The target is an ArsR family transcriptional regulator from a Candidatus Woesearchaeota archaeon, possibly just one domain of the full protein. The site combines helices, loops and a little strand, with aromatic side chains set among charged and polar ones.

Target sequence: MMEKEVVSKAKGGLANMMGKSVFLKTFGDSPINRVLDFLTVFDSFDYSIADIAENSNVGYSTLKILIKDLVKREIVVQTRISGKNKMYKLNRDNPLVESFVQFYWNITNKEGRKLVKPMTA

The binder is a 117-residue nanobody, which starts as: QVQLQESGGGLVQAGGSLRLSCAASGSISDEYPLGWYRQAPGKQRELVAVIYGTRTSYADSVKGRFTISRDNAKNTVYLQMDSLRPEDTAVYYCNAELKGLGSADYWGQGTQVTVSS

Modelled complex:
């Protein structure tokens, strides 16, 4: 059993897992999941392709394809242009996206409470 | 759960700098987002910066001027505020971005930042 406490770190594998969200740990660390993970957590702002690529660790050319598809499927929306950059965020008007966001936080809160250790006096 | 205590506010002239601190009582830092919020008189509380793991994001109004960072050894999250403007005057709060925990129930008293022109 892998101990989920922040103090339990092994070189290599567990160190790589300690920086990942419950969502990525549970459903896999794929490019599309990295993008969804980032946009869900940081849903108060919108972002350029470059911002999303950097923050999701997805290659720029791969991300251009992913974002185009996500916009077509109405999961992501283009919000505005900032300078020369088109800006994007989750399409919270889409009921599918709202259901996903609710699920994301439900699993994060449930697993997070298992992982958070209260400080002892 | 995790308790968060804000400090470092004060009075500063426009163009000046302040560093706010958010001391956490628990070990939530790497798997949960933590944000700095502010509320000016008569306005709604707004998010200005978020840190989650190594990733950061900022409101447009503070981008390039504010920097959120984390010191895991001190279990503390910081907001470095540079090039302060009078419109940055507000009470600043830190909070964990856990939507399912009813985040409003875990707000501290905040720390006042006042920027004079």
């Amino acid at each position: 059993m892998m101990e989920k406490e922040v103090v339990s770190k092994a070189k290599g594998g567990l160190a790589n897992m300690m920086g990942k969200s419950v969502f990525l740990k549970t459903f896999g660390d794929s490019p599309i999941n990295r993008v969804l993970d980032f946009l869900t957590v940081f849903d108060s702002f919108d972002y350029s392709i470059a911002d999303i690529a950097e923050n999701s660790n997805v290659g720029y050319s791969t991300l251009k394809i992913l974002i185009k598809d996500l916009v077509k499927r109405e999961i992501v929306v283009q919000t505005r242009i900032s300078g020369k950059n088109k800006m994007y965020k989750l399409n919270r008007d889409n009921p599918l996206v709202e259901s996903f966001v609710q699920f994301y936080w439900n699993i994060t809160n449930k697993e997070g409470r298992k992982l958070v250790k209260p400080m002892t006096a | 759960q995790v308790q968060l205590q804000e400090s470092g506010g004060g009075l500063v002239q426009a163009g000046g700098s302040l560093r706010l601190s958010c001391a956490a009582s628990g070990s939530i830092s790497d798997e949960y987002p933590l944000g700095w919020y502010r509320q000016a008189p008569g306005k709604q509380r707004e998010l200005v910066a978020v840190i989650y793991g190594t990733r950061t994001s900022y409101a447009d109004s503070v981008k390039g001027r504010f920097t959120i960072s984390r010191d895991n050894a001190k279990n503390t999250v910081y907001l470095q505020m540079d090039s302060l403007r009078p419109e940055d005057t507000a009470v600043y709060y830190c909070n964990a971005e856990l939507k399912g925990l009813g985040s409003a129930d875990y707000w501290g008293q905040g720390t006042q930042v006042t920027v004079s022109s």

Residues are numbered sequentially along each chain, without an antibody numbering scheme. Every structure here, and every call on whether a mutation helps, hurts or changes nothing, is computed rather than measured.

At the start, the nanobody's CDR2 loop and nearby framework cover target Val41, Phe42 and Phe45, while CDR1 and CDR3 reach the stretch around target Trp105. Each variant is built on and compared with the reference, meaning the best design so far.

Is p.Ser27Gly likely to make the binder stickier toward the target?

Result: No, predicted binding is unchanged. Ser27 in CDR1 makes no lasting contact with the target, and neither does glycine. Removing the small hydroxyl side chain seems to cost nothing, and the starting design remains the reference.

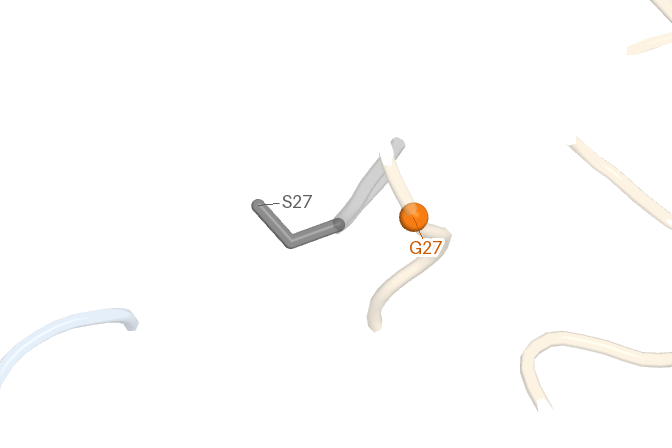
The p.Ser27Gly site, with the old binder laid onto the new pose and no target residue near enough to draw; close-ups show the old side chain gray, the new one orange and target residues blue. Here and below, any dashes link polar atoms that lie close in one sampled model; the text follows the consensus of the predictions, so the two can differ.

How is binding affected by p.Tyr52Trp?

Result: It isn't, really, in the prediction. Tyr52 in CDR2 rests against target Ser21, Val41 and Phe42, and tryptophan keeps the latter two. The pose shifts, and binder Lys99 gains packing against target Asp43 and a hydrogen bond to Ser44. The larger ring appears to fit without any net benefit, so tyrosine stays.

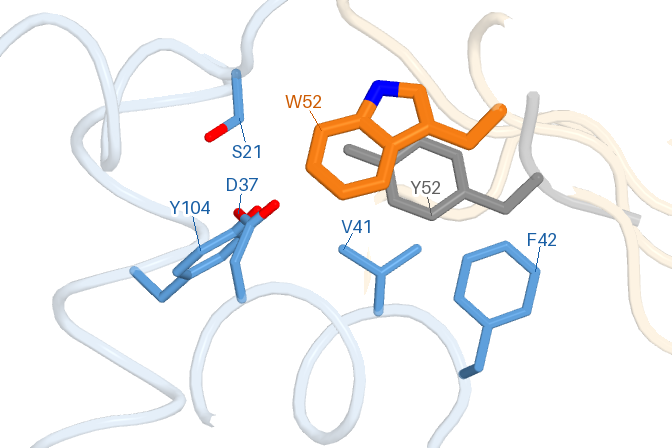
The p.Tyr52Trp mutation beside target Ser21, Asp37, Val41, Phe42 and Tyr104.

Which tag fits the p.Tyr58His variant: better, worse or tie?

Result: A predicted tie. Either ring at this CDR2 position only grazes target Phe45. Although the pose moves, so marginal a contact probably offers little to gain or lose, and the reference stands.

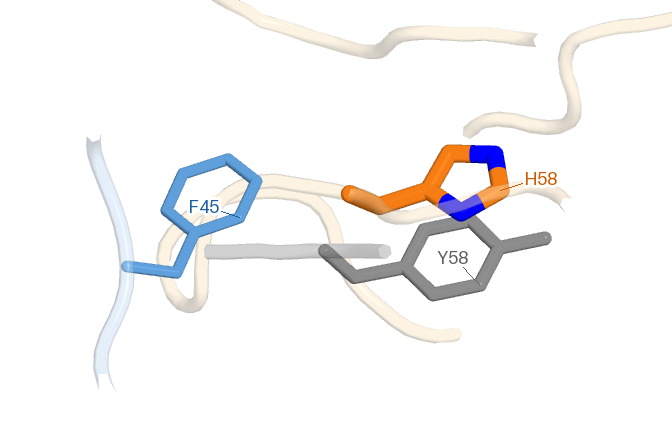
The p.Tyr58His mutation beside target Phe45.

Does p.Tyr52Pro push the binder's affinity up or down?

Result: Down, by a large predicted margin. Tyrosine lies against target Ser21, Val41 and Phe42, whereas the proline variant cannot be placed reliably on the target. Proline removes the aromatic ring and restricts the backbone, so lost packing or a distorted CDR2 could be responsible. The mutation is dropped.

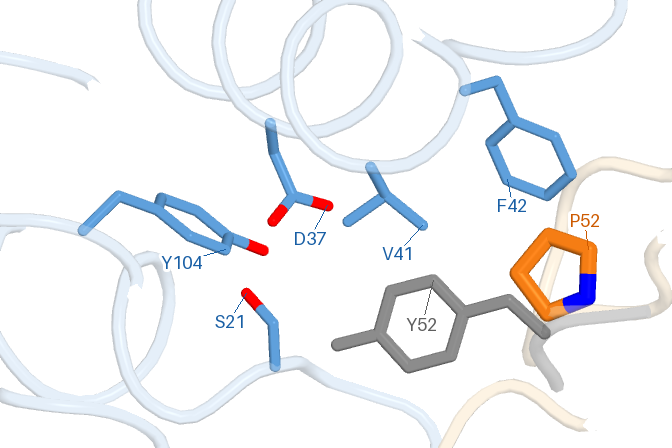
The p.Tyr52Pro variant laid onto the earlier pose, with target Ser21, Asp37, Val41, Phe42 and Tyr104.

What does p.Asp30Ser do to affinity for the target?

Result: It leaves predicted affinity alone. Asp30 in CDR1 just brushes target Met18, and serine has no consistent partner. The negative charge appears to contribute little here, and the reference is unchanged.

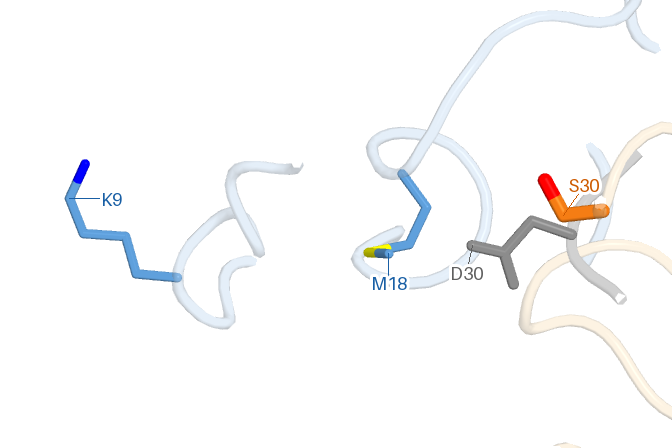
The p.Asp30Ser mutation with target Lys9 and Met18.

What's the binding verdict on p.Ser27Met?

Result: Indifferent, with no real change predicted. Methionine reaches far enough to graze target Leu115, where serine has no steady contact. In the shifted pose, binder Val2 also settles against Leu115. These hydrophobic contacts seem too peripheral to matter, and Ser27 stays.

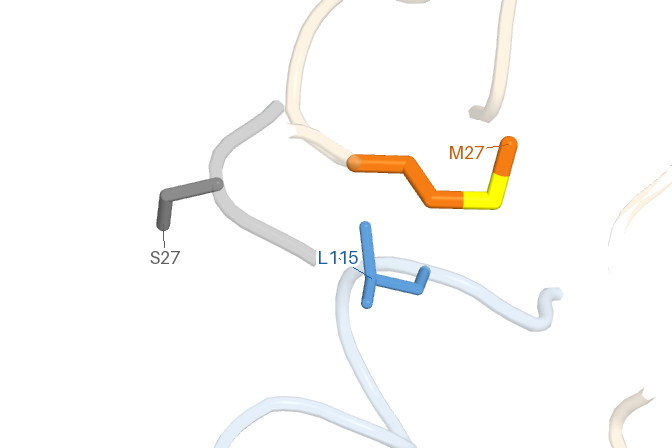
The p.Ser27Met mutation near target Leu115, with the old binder laid onto the new pose.

Is p.Lys99Trp likely to make the binder stickier?

Result: No, binding is expected to stay about the same. Lys99 in CDR3 forms a salt bridge with target Asp43 and leans on Trp105. Tryptophan gives up the bridge and only skims Trp105, while the pose shifts and binder Val2 meets target Leu115. Either the lysine's contacts are worth little or the rearrangement offsets their loss. Lysine is retained.

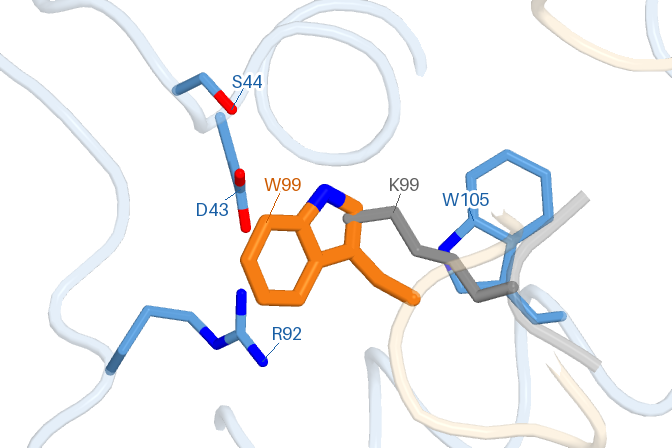
The p.Lys99Trp mutation with target Asp43, Ser44, Arg92 and Trp105.

How is binding affected by p.Tyr32Gly?

Result: Negatively, according to the prediction. Tyr32 in CDR1 sits against target Thr108 and Gly112 and hydrogen-bonds to the Gly112 backbone. With glycine, no trustworthy pose emerges. Removing the side chain plausibly sacrifices those contacts and loosens the loop, so the reference keeps its tyrosine.

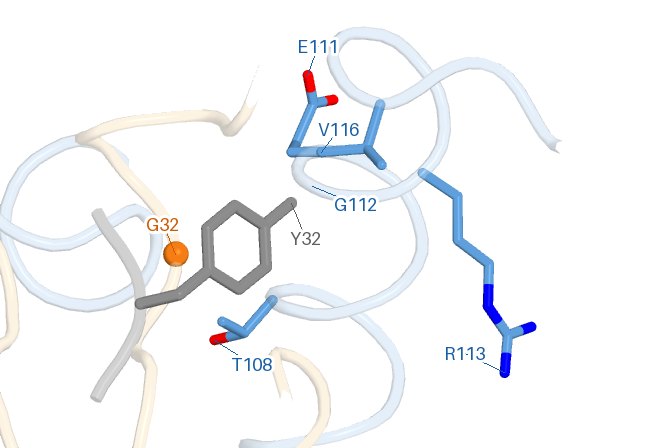
The p.Tyr32Gly mutation with target Thr108, Glu111, Gly112, Arg113 and Val116.

Is the p.Arg55Ala variant better, worse or a tie?

Result: Worse, as modelled. Binder Arg55 in CDR2 forms a salt bridge with target Asp37, lies along target Phe38, Phe42 and Asn55, and hydrogen-bonds to that asparagine's backbone. Arginine suits such a spot because its long stem can cover aromatic rings while its charged tip meets an acid. Alanine can do neither, which likely explains the loss, though its pose is too uncertain to inspect. Arg55 stays.

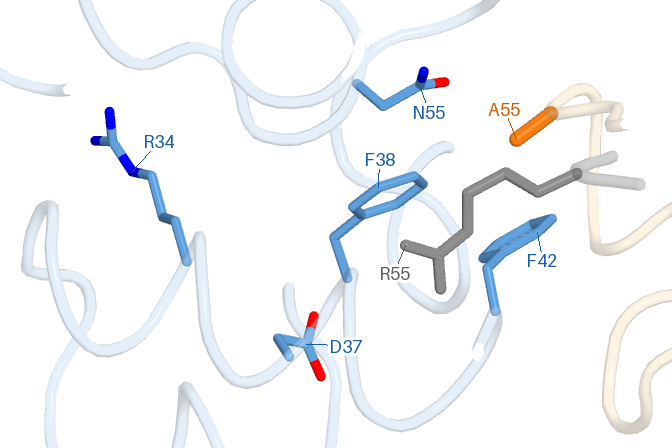
The p.Arg55Ala mutation with target Arg34, Asp37, Phe38, Phe42 and Asn55.

Would p.Leu98Thr move affinity up or down?

Result: Neither direction, the prediction suggests. Leu98 in CDR3 lightly touches target Asn109, and the smaller, more polar threonine brushes both Asn109 and Trp105. The pose shifts and binder Lys99 comes off target Trp105, apparently at little cost. The reference holds.

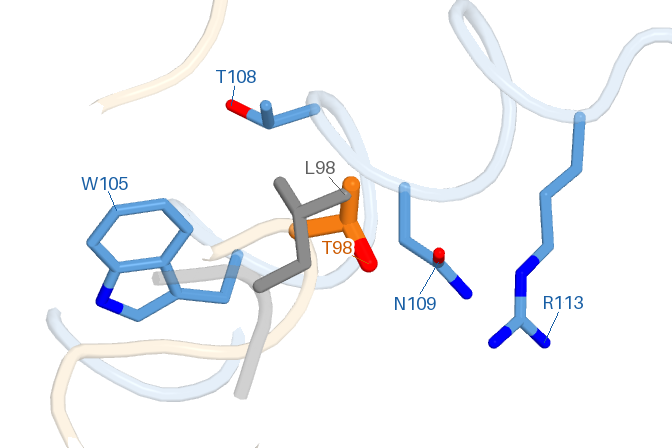
The p.Leu98Thr mutation with target Trp105, Thr108, Asn109 and Arg113.

What does p.Leu101Arg do to affinity?

Result: It raises predicted affinity. Leu101 in CDR3 rests on target Asn109, whereas Arg101, in a shifted pose, makes a backbone hydrogen bond to target Asn106. The new charge forms no salt bridge, so the gain may come from reseating the binder, or from taking a greasy side chain out of polar surroundings. This variant becomes the reference.

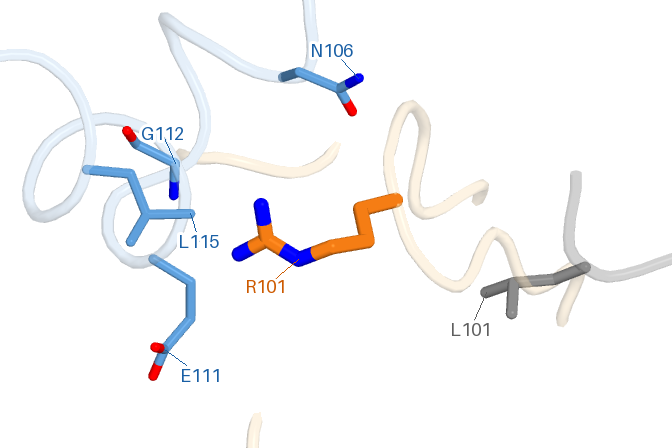
The p.Leu101Arg mutation with target Asn106, Glu111, Gly112 and Leu115, the old binder laid onto the new pose.

What's the verdict on p.Glu31Asp?

Result: Indifferent, with computed binding about level. Glu31 in CDR1, originally paired with target Lys25, now lies against target Asn109 and Lys110 and hydrogen-bonds to the Lys110 backbone. Aspartate, one carbon shorter, contacts target Thr108 instead. This stretch seems to accommodate either acid, and Glu31 is kept.

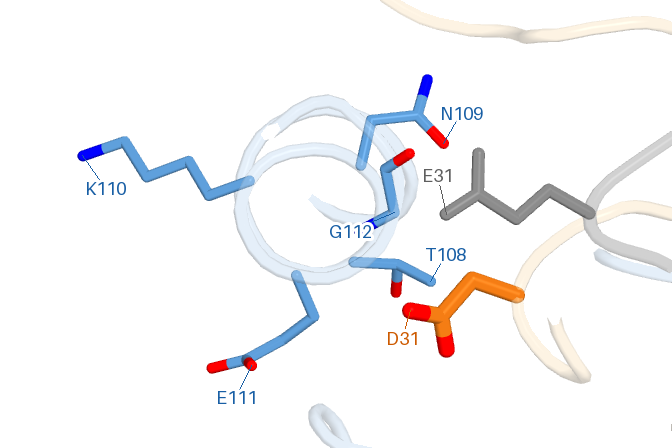
The p.Glu31Asp mutation beside target Thr108 through Gly112.

Is p.Ser57Leu likely to make the binder stickier?

Result: No, it is predicted to be less sticky. Ser57 in CDR2 nestles among target Phe42, Phe45 and Tyr47, with a hydrogen bond to Tyr47. Leucine reaches Phe38 and keeps Phe42 and Tyr47, but loses Phe45 and the hydrogen bond. As the pose shifts, binder Ala59 also leaves target Phe45, and binder Asp60 loses its salt bridge to target Arg80. An aromatic patch can look like an invitation for a hydrophobic residue, but here the extra bulk probably pries neighbouring contacts apart. Serine stays.

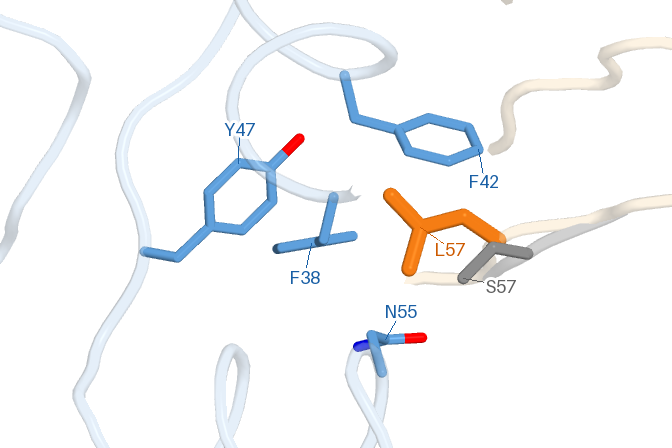
The p.Ser57Leu mutation with target Phe38, Phe42, Tyr47 and Asn55, the old binder laid onto the new pose.

How does binding respond to p.Tyr52His?

Result: Positively, in the prediction. In the current reference, Tyr52 contacts target Val41, Phe42 and Trp105, and histidine keeps the first two. The pose adjusts so that binder Tyr32 meets target Trp105 and hydrogen-bonds to Asn109, while binder Pro33 reaches target Val41. The bond from binder Arg101 to target Asn106 is lost.

Like tryptophan, and unlike proline, histidine preserves a flat aromatic ring here, and its smaller size may let CDR1 draw closer. It joins p.Leu101Arg in the new reference.

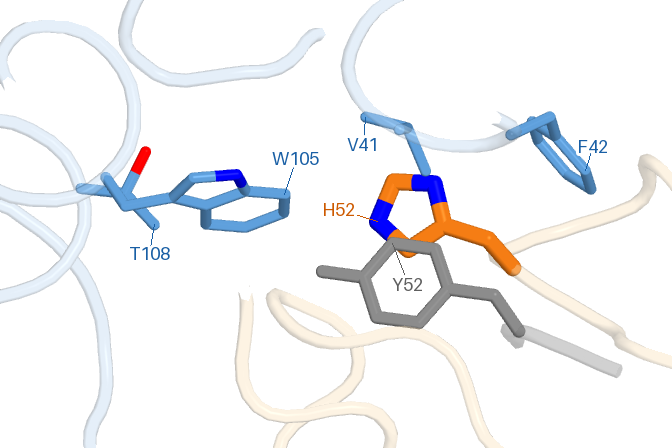
The p.Tyr52His mutation with target Val41, Phe42, Trp105 and Thr108.

Better, worse or tie: where does p.Pro33Leu land?

Result: Better, as computed. Pro33 in CDR1 touches target Val41 and Trp105, while leucine engages only Trp105. With the accompanying shift, binder His52 reaches Trp105 too, framework Lys63 forms a salt bridge with target Asp51, and binder Arg101 regains its backbone hydrogen bond to target Asn106. Binder Glu97 also moves away from the like charge of target Asp43, although binder Tyr32 loses its contacts with target Trp105 and Asn109.

Leucine offers the indole ring a pliable hydrophobic surface and frees the backbone from proline's constraint. The benefit probably reflects the whole rearrangement, and the mutation is carried into the reference.

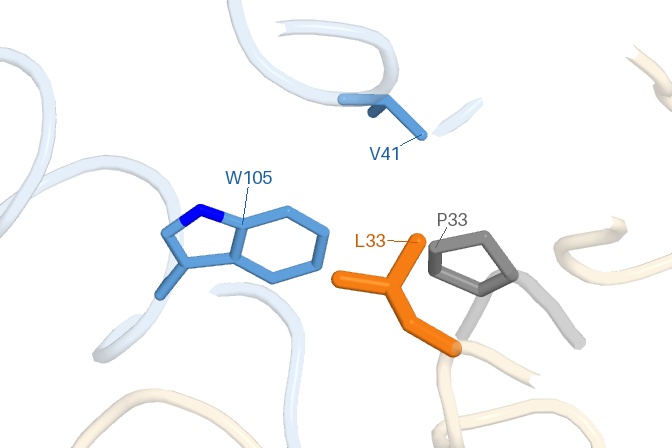
The p.Pro33Leu mutation with target Val41 and Trp105.

Does p.Arg55Tyr push affinity up or down?

Result: Down, and the predicted drop is large. Binder Arg55 pairs with target Asp37 and lies against Phe42. Tyrosine still contacts Phe42 in a shifted pose, but replaces the salt bridge with a neutral hydrogen bond to Asp37. Together with the alanine variant, this suggests that the positive charge matters and that bulk cannot substitute for it. The reference keeps arginine.

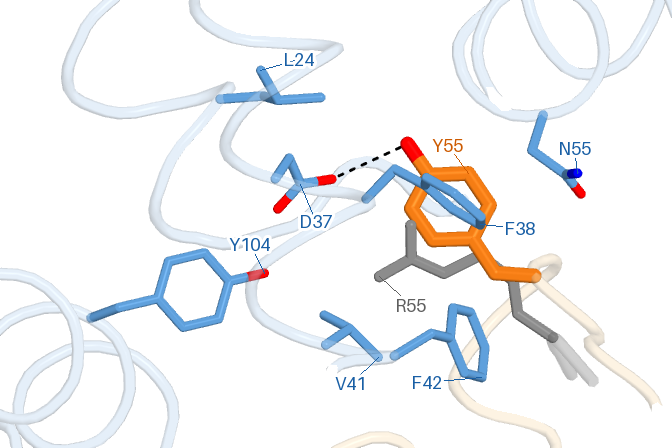
The p.Arg55Tyr mutation amid target residues including Asp37, Phe38, Val41, Phe42 and Asn55.

The best design overall is p.Pro33Leu + p.Tyr52His + p.Leu101Arg. It is predicted to bind far better than the starting nanobody, and its interface is modelled with confidence.

Final sequence: QVQLQESGGGLVQAGGSLRLSCAASGSISDEYLLGWYRQAPGKQRELVAVIHGTRTSYADSVKGRFTISRDNAKNTVYLQMDSLRPEDTAVYYCNAELKGRGSADYWGQGTQVTVSS

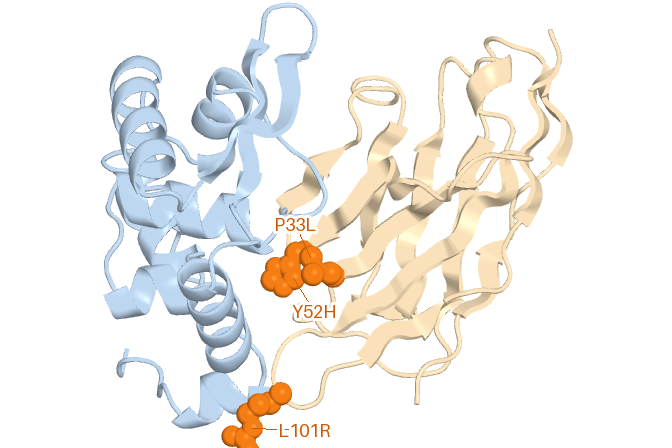
The whole final complex, with the target pale blue, the binder pale orange and the side chains that differ from the start as orange spheres.

So what does this target want from a binder? The predictions favor close coverage of two aromatic patches. On the first, binder Val50, His52, Arg55 and Ser57 surround target Phe42, while binder Leu47 and Ala59 cover target Phe45. Position 52 does well with an aromatic ring, with compact histidine the best of those tried. Position 55 favors a long, positive side chain facing target Asp37, and position 57 a small one that can hydrogen-bond to target Tyr47.

On the second patch, target Trp105 is met by hydrophobic Leu33, together with the binder's His52 and Lys99. Polar contacts complete the modelled interface. Binder Arg101, favored over leucine, makes a backbone hydrogen bond to target Asn106, and framework Asp60 and Lys63 pair with target Arg80 and Asp51, respectively.

The predictions argue against proline at binder position 52, losing the charge at 55, leucine's bulk at 57 and, at least in the starting pose, glycine at 32. The substitutions tried at 27, 30, 31, 58, 98 and 99 make little predicted difference, so those positions look more forgiving.